Q: Which residue stands out at this site on small ribosomal subunit protein bS16?

A: A phenylalanine on a target loop, which the starting nanobody surrounds with side chains from its framework and all three CDRs.

Q: Here is the target: MALKIRLRQQGQRNRKVYRFVVADARCPREGRYIECLGWYNPFAVGSQLEFVLSEEKTLYWLEKGAQPTESFLNFLNKSAPAAVQLLEARRSLRARKRKEERRRSATRRKAGA

And the starting nanobody, our first template: QVQLVESGGGSVQAGGSLRLSCAASGTISSIDRMGWFRQAPGKEREGVAALYVRTGRTYYADSVKGRFTVSLDNAKNTVYLQMNSLKPEDTALYYCAALVISYGDDDDITMTMYWGQGTQVTVSA

A model of the two together, with the target as the first chain:
Amino acid sequence: MALKIRLRQQGQRNRKVYRFVVADARCPREGRYIECLGWYNPFAVGSQLEFVLSEEKTLYWLEKGAQPTESFLNFLNKSAPAAVQLLEARRSLRARKRKEERRRSATRRKAGA
Amino acid sequence: QVQLVESGGGSVQAGGSLRLSCAASGTISSIDRMGWFRQAPGKEREGVAALYVRTGRTYYADSVKGRFTVSLDNAKNTVYLQMNSLKPEDTALYYCAALVISYGDDDDITMTMYWGQGTQVTVSA
């Protein structure tokens, strides 16, 4: 399964929205996406939010092997550098936890042999 | 790809008016939105007013609704910000901005913001 995280336009011409979505790279451009991670409006005014991004969902799909497109990476680096740092830190912590669990499981199998 | 040239900033007493102008050149047919941002000392840049180029629809920060009007002159490719009933808290460096949307491979969308150099607006009590 070739999963991607990309920015996608949805909605009518004068009410377009731009969403961060997880999609299968083999699906047609107009096809359904798997999940919405948030939305992006770089032209927010006043107290409007520029974006909403679910860090929990984003991390889940990155761990499943979803590949960020260039647009998604550019968004993260420009608009959410703290989110990039958080996502990288969480991936490192989960990798250490999985390494520890494999070590503990290996020790138990050895002791039970 | 898009160049923005601002003018019209200056000093004015509270209650006064100013009109900012921003002329766009380059690949302007791809511009989705134009508008204005501002940055006061010690604050983050904030969006003030925006206009959808294709439809002419506008939207504003609550702090400026009823006082500021953004408009577009298509013949001159110039966006304006008419600022009325100015308050000292409107003092800021005002930036013209244009949002360009590009379509890439595999349904990917790139959003690029182009900025002017900024023009100072100072409102004295």

How should I read the trials?

A: Structures and outcomes alike are computed, not measured. Every swap is in the nanobody, and the template is the best design so far. Numbering runs sequentially along each chain.

Q: What does Thr110Leu do in CDR3?

A: Predicted affinity holds steady. Threonine grazes the target's Ser71, while leucine rests against both Glu70 and Ser71. Contacts with the target's Gln9 and Arg6 are lost elsewhere, perhaps offsetting that gain. The template stays.

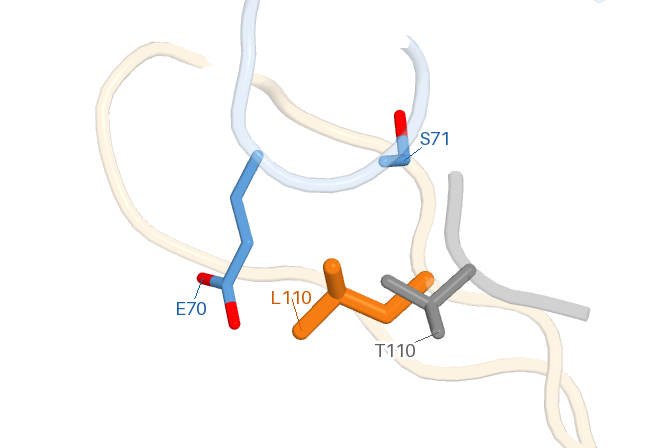
Thr110Leu beside Glu70 and Ser71, with the old side chain gray, the new one orange and target residues blue. Dashes in these pictures mark polar contacts in a single prediction; some don't hold up in repeat predictions, and the text doesn't count them.

Q: And Tyr59Val, Leu99Tyr, Asp107Asn and Ile109Asn together?

A: They come out far behind in the prediction. The original residues touch the target's Phe43 loop, Arg29 and the strand surface around Tyr18. The variant cannot be placed reliably, so the cause stays open.

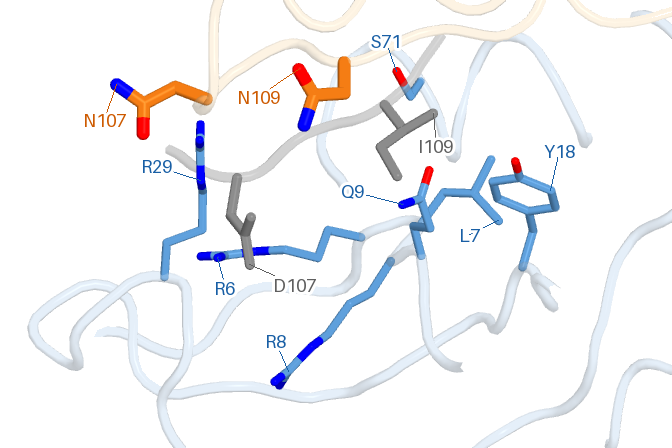
Ile109Asn and Asp107Asn laid onto the template's pose, near target Arg6, Tyr18 and Arg29.

Q: What about Thr55Ser in CDR2?

A: It scores level with the template. Removing the methyl group loses steady contact with the target's Asn14, apparently at little cost.

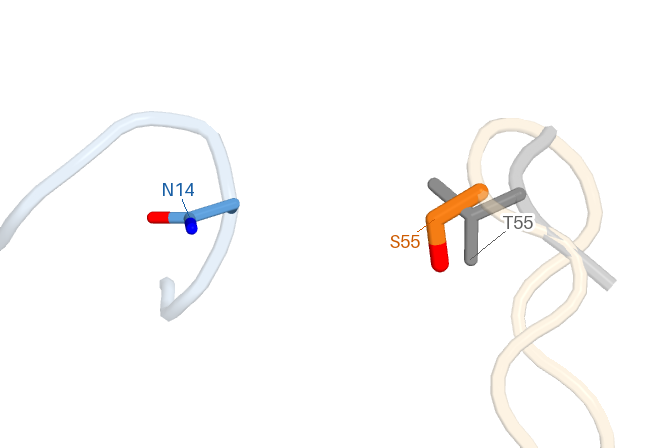
Thr55Ser beside target Asn14.

Q: How does Met111Pro fare in CDR3?

A: Predicted affinity rises, and this becomes the template. Proline keeps methionine's contacts with the target's Leu7, Tyr18 and Tyr40 but gives up Pro42, while the binder's Tyr52 gains contacts with target Asn14 and Lys16. The rigid ring may steady CDR3 against this hydrophobic patch.

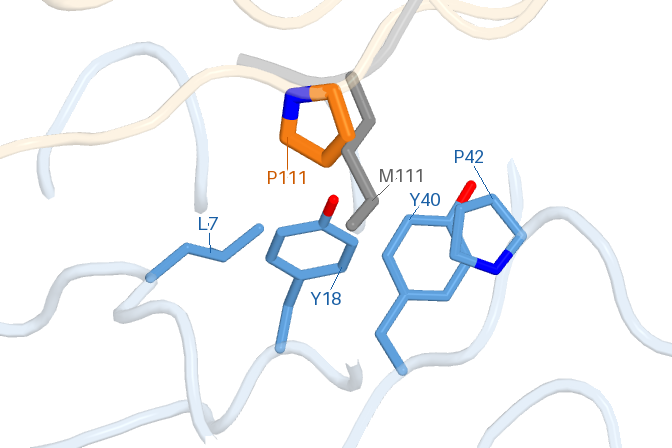
Met111Pro among target Leu7, Tyr18, Tyr40 and Pro42.

Q: And Ala50Leu in CDR2?

A: It scores below the template. Alanine touches the target's Phe43, and leucine reaches Val45 too. However, the binder's Tyr59 loses its hydrogen bond to the Phe43 backbone, and its Asp32 loses a salt bridge to target Lys16. The added bulk may displace the interface.

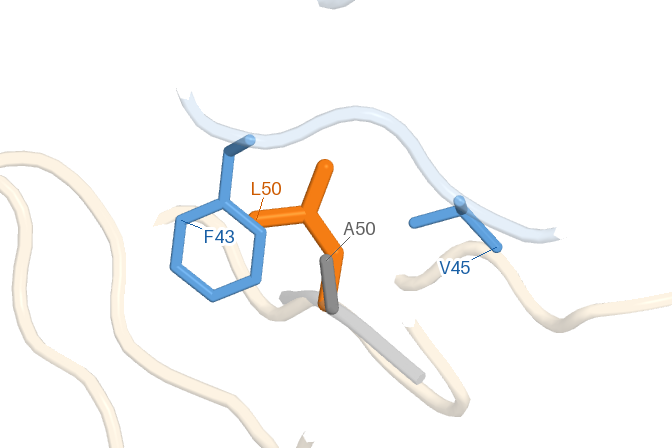
Ala50Leu beside target Phe43 and Val45.

Q: What comes of Tyr52Trp, Arg57Ile, Leu99Ile and Pro111Val?

A: Predicted affinity falls steeply. Positions 57 and 99 keep their partners, but Trp52 lacks tyrosine's hydrogen bond to the target's Lys16 backbone, and Val111 trades target Leu7 and Tyr18 for Pro42. Either loss could matter, though neither is isolated.

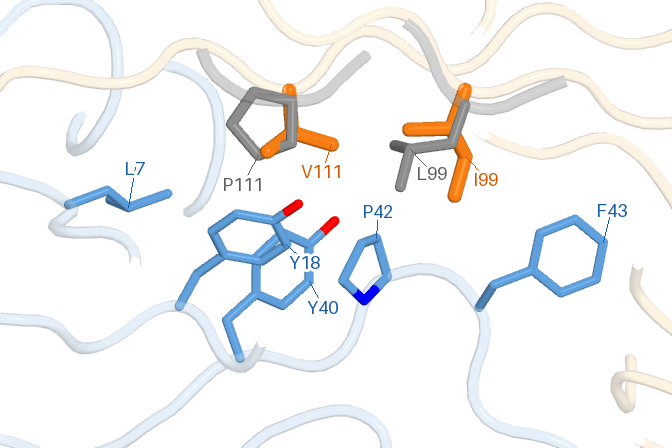
Pro111Val and Leu99Ile near target Leu7, Tyr18, Pro42 and Phe43.

Q: How about Asp107Gly, Ile109Val, Thr110Leu and Met113Arg, all in CDR3?

A: The set comes out ahead in the prediction and becomes the template. Arg113 keeps methionine's packing against the target's Pro42 and Phe43, adding a salt bridge to Glu50 and hydrogen bonds to Ser79 and the Pro42 backbone. Val109 gains a backbone hydrogen bond with target Leu7, Leu110 reaches target Glu70, and position 107 remains peripheral. The new polar bonds plausibly help, but no single swap can take the credit.

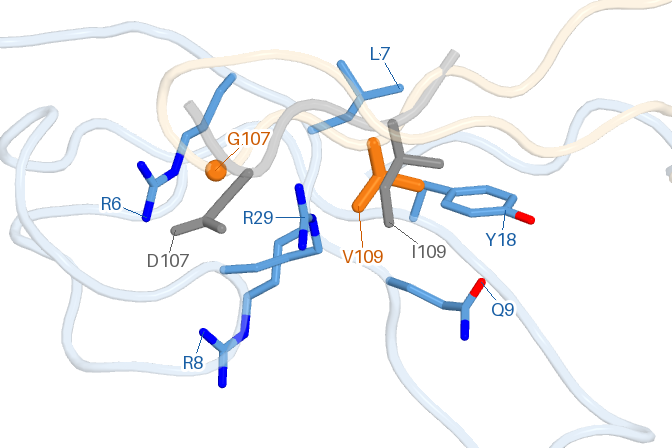
Ile109Val and Asp107Gly near target Arg6, Leu7, Tyr18 and Arg29.

Q: What happens with Asp32Glu, Asp106Asn, Leu110Asp and Pro111Thr?

A: This variant is far less likely to bind, by the model, and has no dependable pose. In the template, Asp32 and Asp106 pair with the target's Lys16 and Lys4, and Leu110 lies against its Glu70. Losing Asp106's charge or putting an acid beside Glu70 might hurt.

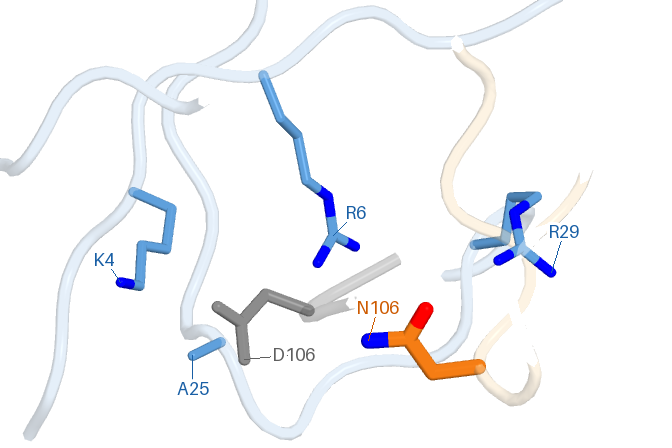
Asp106Asn laid onto the template's pose, near target Lys4, Arg6 and Ala25.

Q: And Arg57Ser in CDR2?

A: The prediction is about even. Serine still touches the target's Asn14 but drops the hydrogen bond to its backbone. Relief from the like charge of target Arg15 may compensate.

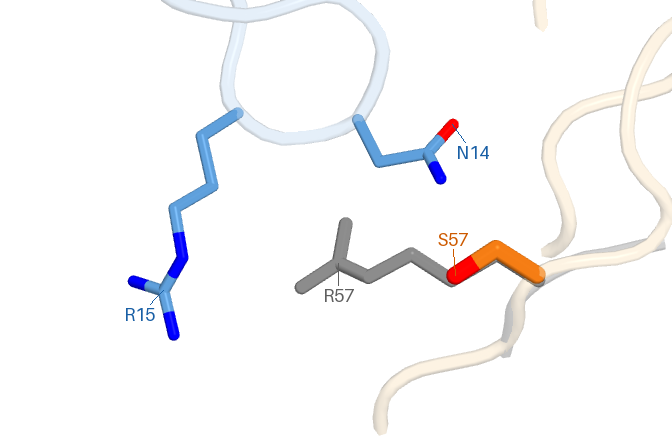
Arg57Ser beside target Asn14 and Arg15.

Q: What about Ile101Val in CDR3?

A: Predicted affinity is essentially unchanged. Isoleucine rests on the target's Tyr18, whereas the shorter valine only brushes it, suggesting this contact contributes little.

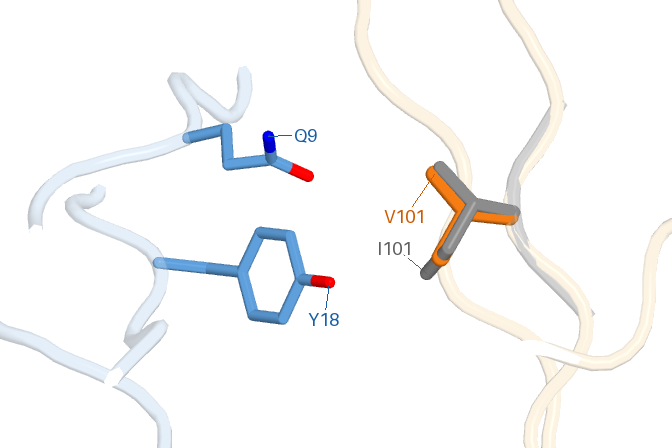
Ile101Val near target Gln9 and Tyr18.

Q: How does the trial of Ala97Ile, Val109Asp, Leu110Arg and Pro111Tyr go?

A: Predicted affinity is lower. Ile97 still meets target Phe43, Asp109 gains a salt bridge to target Arg29, and Tyr111 hydrogen-bonds to target Tyr40. But Arg110 leaves the target's Glu70 and Ser71, and the binder's Asp106 loses its salt bridge. Burying a charge at 109 may also cost more than its new bonds repay.

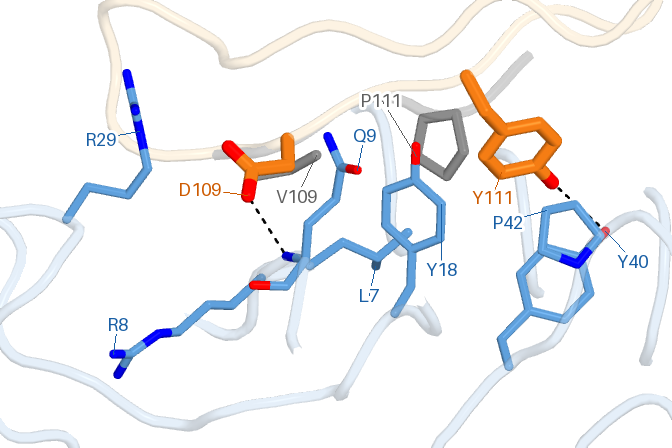
Val109Asp and Pro111Tyr among target Leu7, Tyr18, Arg29 and Tyr40.

Q: And Arg57Thr, Asp106Lys, Asp108Gln and Pro111Leu?

A: They score far below the template, leaving no trustworthy pose. The template's Asp108 hydrogen-bonds to the target's Leu7, Thr69 and Ser71, and its Asp106 pairs with target Lys4. Disturbing that network or setting lysine against lysine could explain the drop.

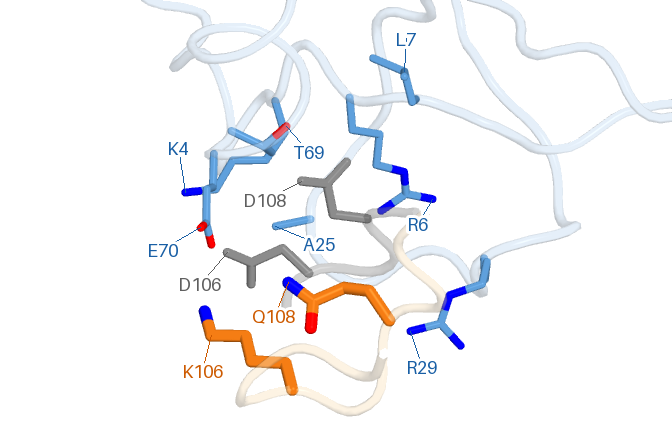
Asp108Gln and Asp106Lys laid onto the template's pose, near target Lys4, Arg6 and Thr69.

Q: What of Arg33Lys, Tyr59Ala, Gly104Phe and Arg113Pro?

A: They come out behind in the prediction. Lys33 still touches target Phe43, and position 104 stays marginal. Ala59 and Pro113, however, lose their predecessors' hydrogen bonds and most of their packing on that loop, and the salt bridge to target Glu50 disappears. Those losses are the likelier causes.

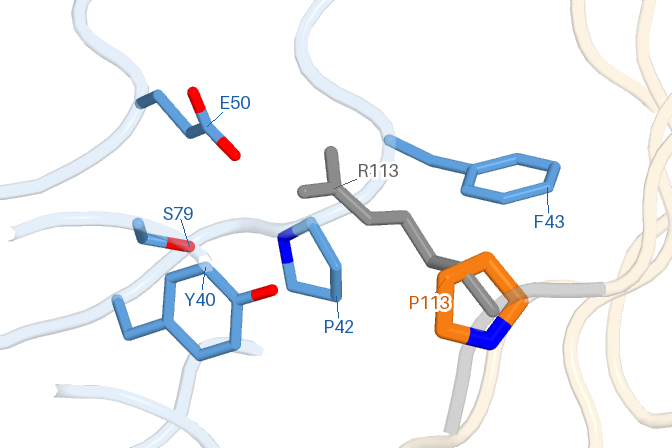
Arg113Pro near target Pro42, Phe43, Glu50 and Ser79.

Q: And Arg33Gln alone, in CDR1?

A: It roughly ties with the template. Glutamine lies against the target's Phe43 as arginine does, so the positive charge seems dispensable.

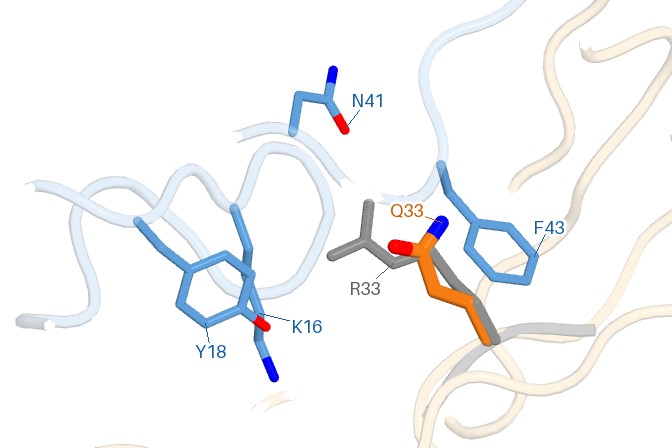
Arg33Gln near target Asn41 and Phe43.

Q: How do Tyr59Gly, Ala98Val, Leu99Lys and Tyr103Lys fare?

A: Predicted affinity is much lower, and the variant's placement is uncertain. The template's Tyr59 and Leu99 hold the target's Phe43 loop, while its Tyr103 leans on target Arg29. Removing a ring and adding positive charges near hydrophobic or basic partners may all contribute.

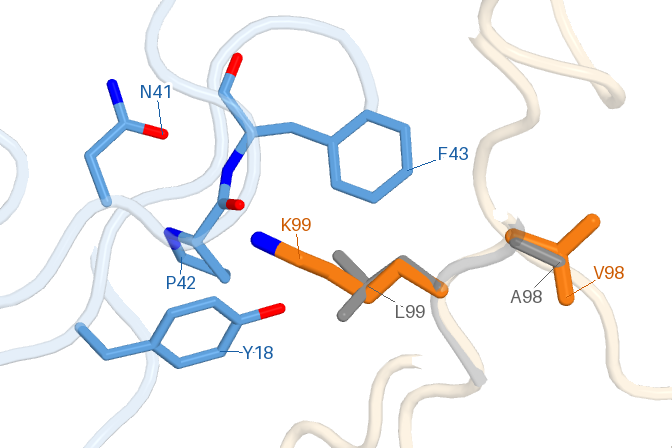
Leu99Lys and Ala98Val laid onto the template's pose, near target Pro42 and Phe43.

Q: What does Thr55Asp do?

A: The prediction hardly moves. Aspartate keeps the hydrogen bond to the target's Asn14 but loses threonine's packing against Arg13 and Asn14, again suggesting a tolerant position.

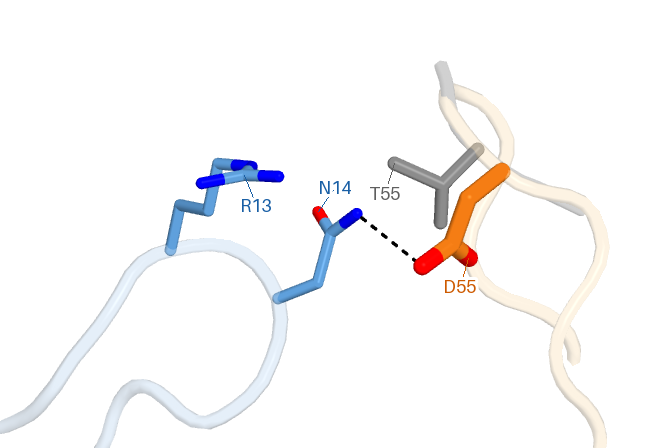
Thr55Asp beside target Arg13 and Asn14.

Q: And Asp32Pro, Tyr52His, Tyr59Leu and Asp108Asn?

A: By the model, this variant is much less likely to bind. Pro32 loses the salt bridge to target Lys16. The other swaps lose hydrogen bonds to the target's backbone: His52 at Asn14 and Lys16, Leu59 at Phe43, and Asn108 at Leu7 and Ser71. The damage may be cumulative.

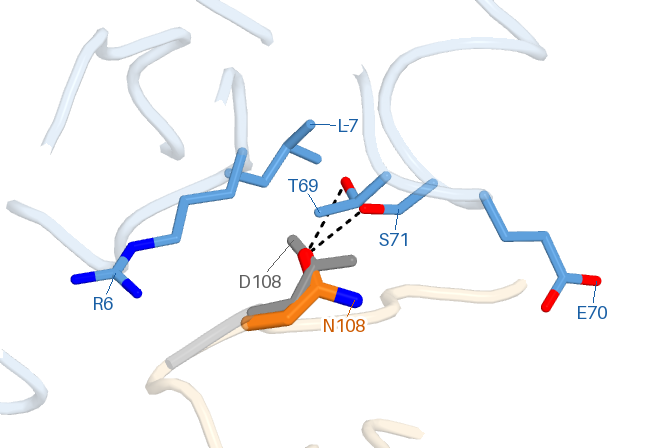
Asp108Asn near target Arg6, Leu7, Thr69 and Ser71.

Q: Which design is best overall?

A: The template carrying Met111Pro, Asp107Gly, Ile109Val, Thr110Leu and Met113Arg. Its predicted affinity is higher than the starting design's, and its interface is modelled with confidence.

Its sequence is: QVQLVESGGGSVQAGGSLRLSCAASGTISSIDRMGWFRQAPGKEREGVAALYVRTGRTYYADSVKGRFTVSLDNAKNTVYLQMNSLKPEDTALYYCAALVISYGDDGDVLPTRYWGQGTQVTVSA

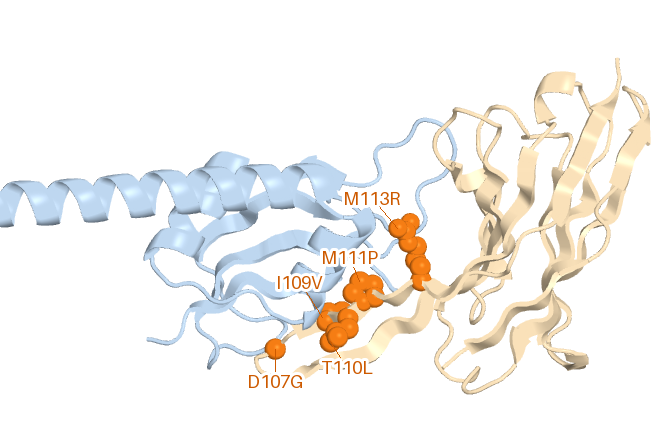
The final complex, with the target pale blue, the binder pale orange and side chains that differ from the start as orange spheres.

Q: So what does this target want from a binder?

A: The predictions favor a close fit around the target's Phe43 loop, with a small Ala50, a hydrophobic Leu99 and a hydrogen-bonding Tyr59 on the binder, plus Arg113 reaching target Glu50. On the strand surface around target Leu7 and Tyr18, they favor the binder's compact, nonpolar Val109 and Pro111. They also favor keeping binder Asp32 and Asp106 opposite target lysines, and Tyr52 and Asp108 bonded to the target's backbone. Of these, only Ala50 and Pro111 are backed by single swaps; the rest are inferred from contacts and grouped swaps.

Binder positions 33, 55, 57 and 101 tolerate the single swaps tried. The predictions argue against bulk at 50 and, less directly, against polar side chains at 109, stripping Tyr59 or removing the acids that face the target's lysines.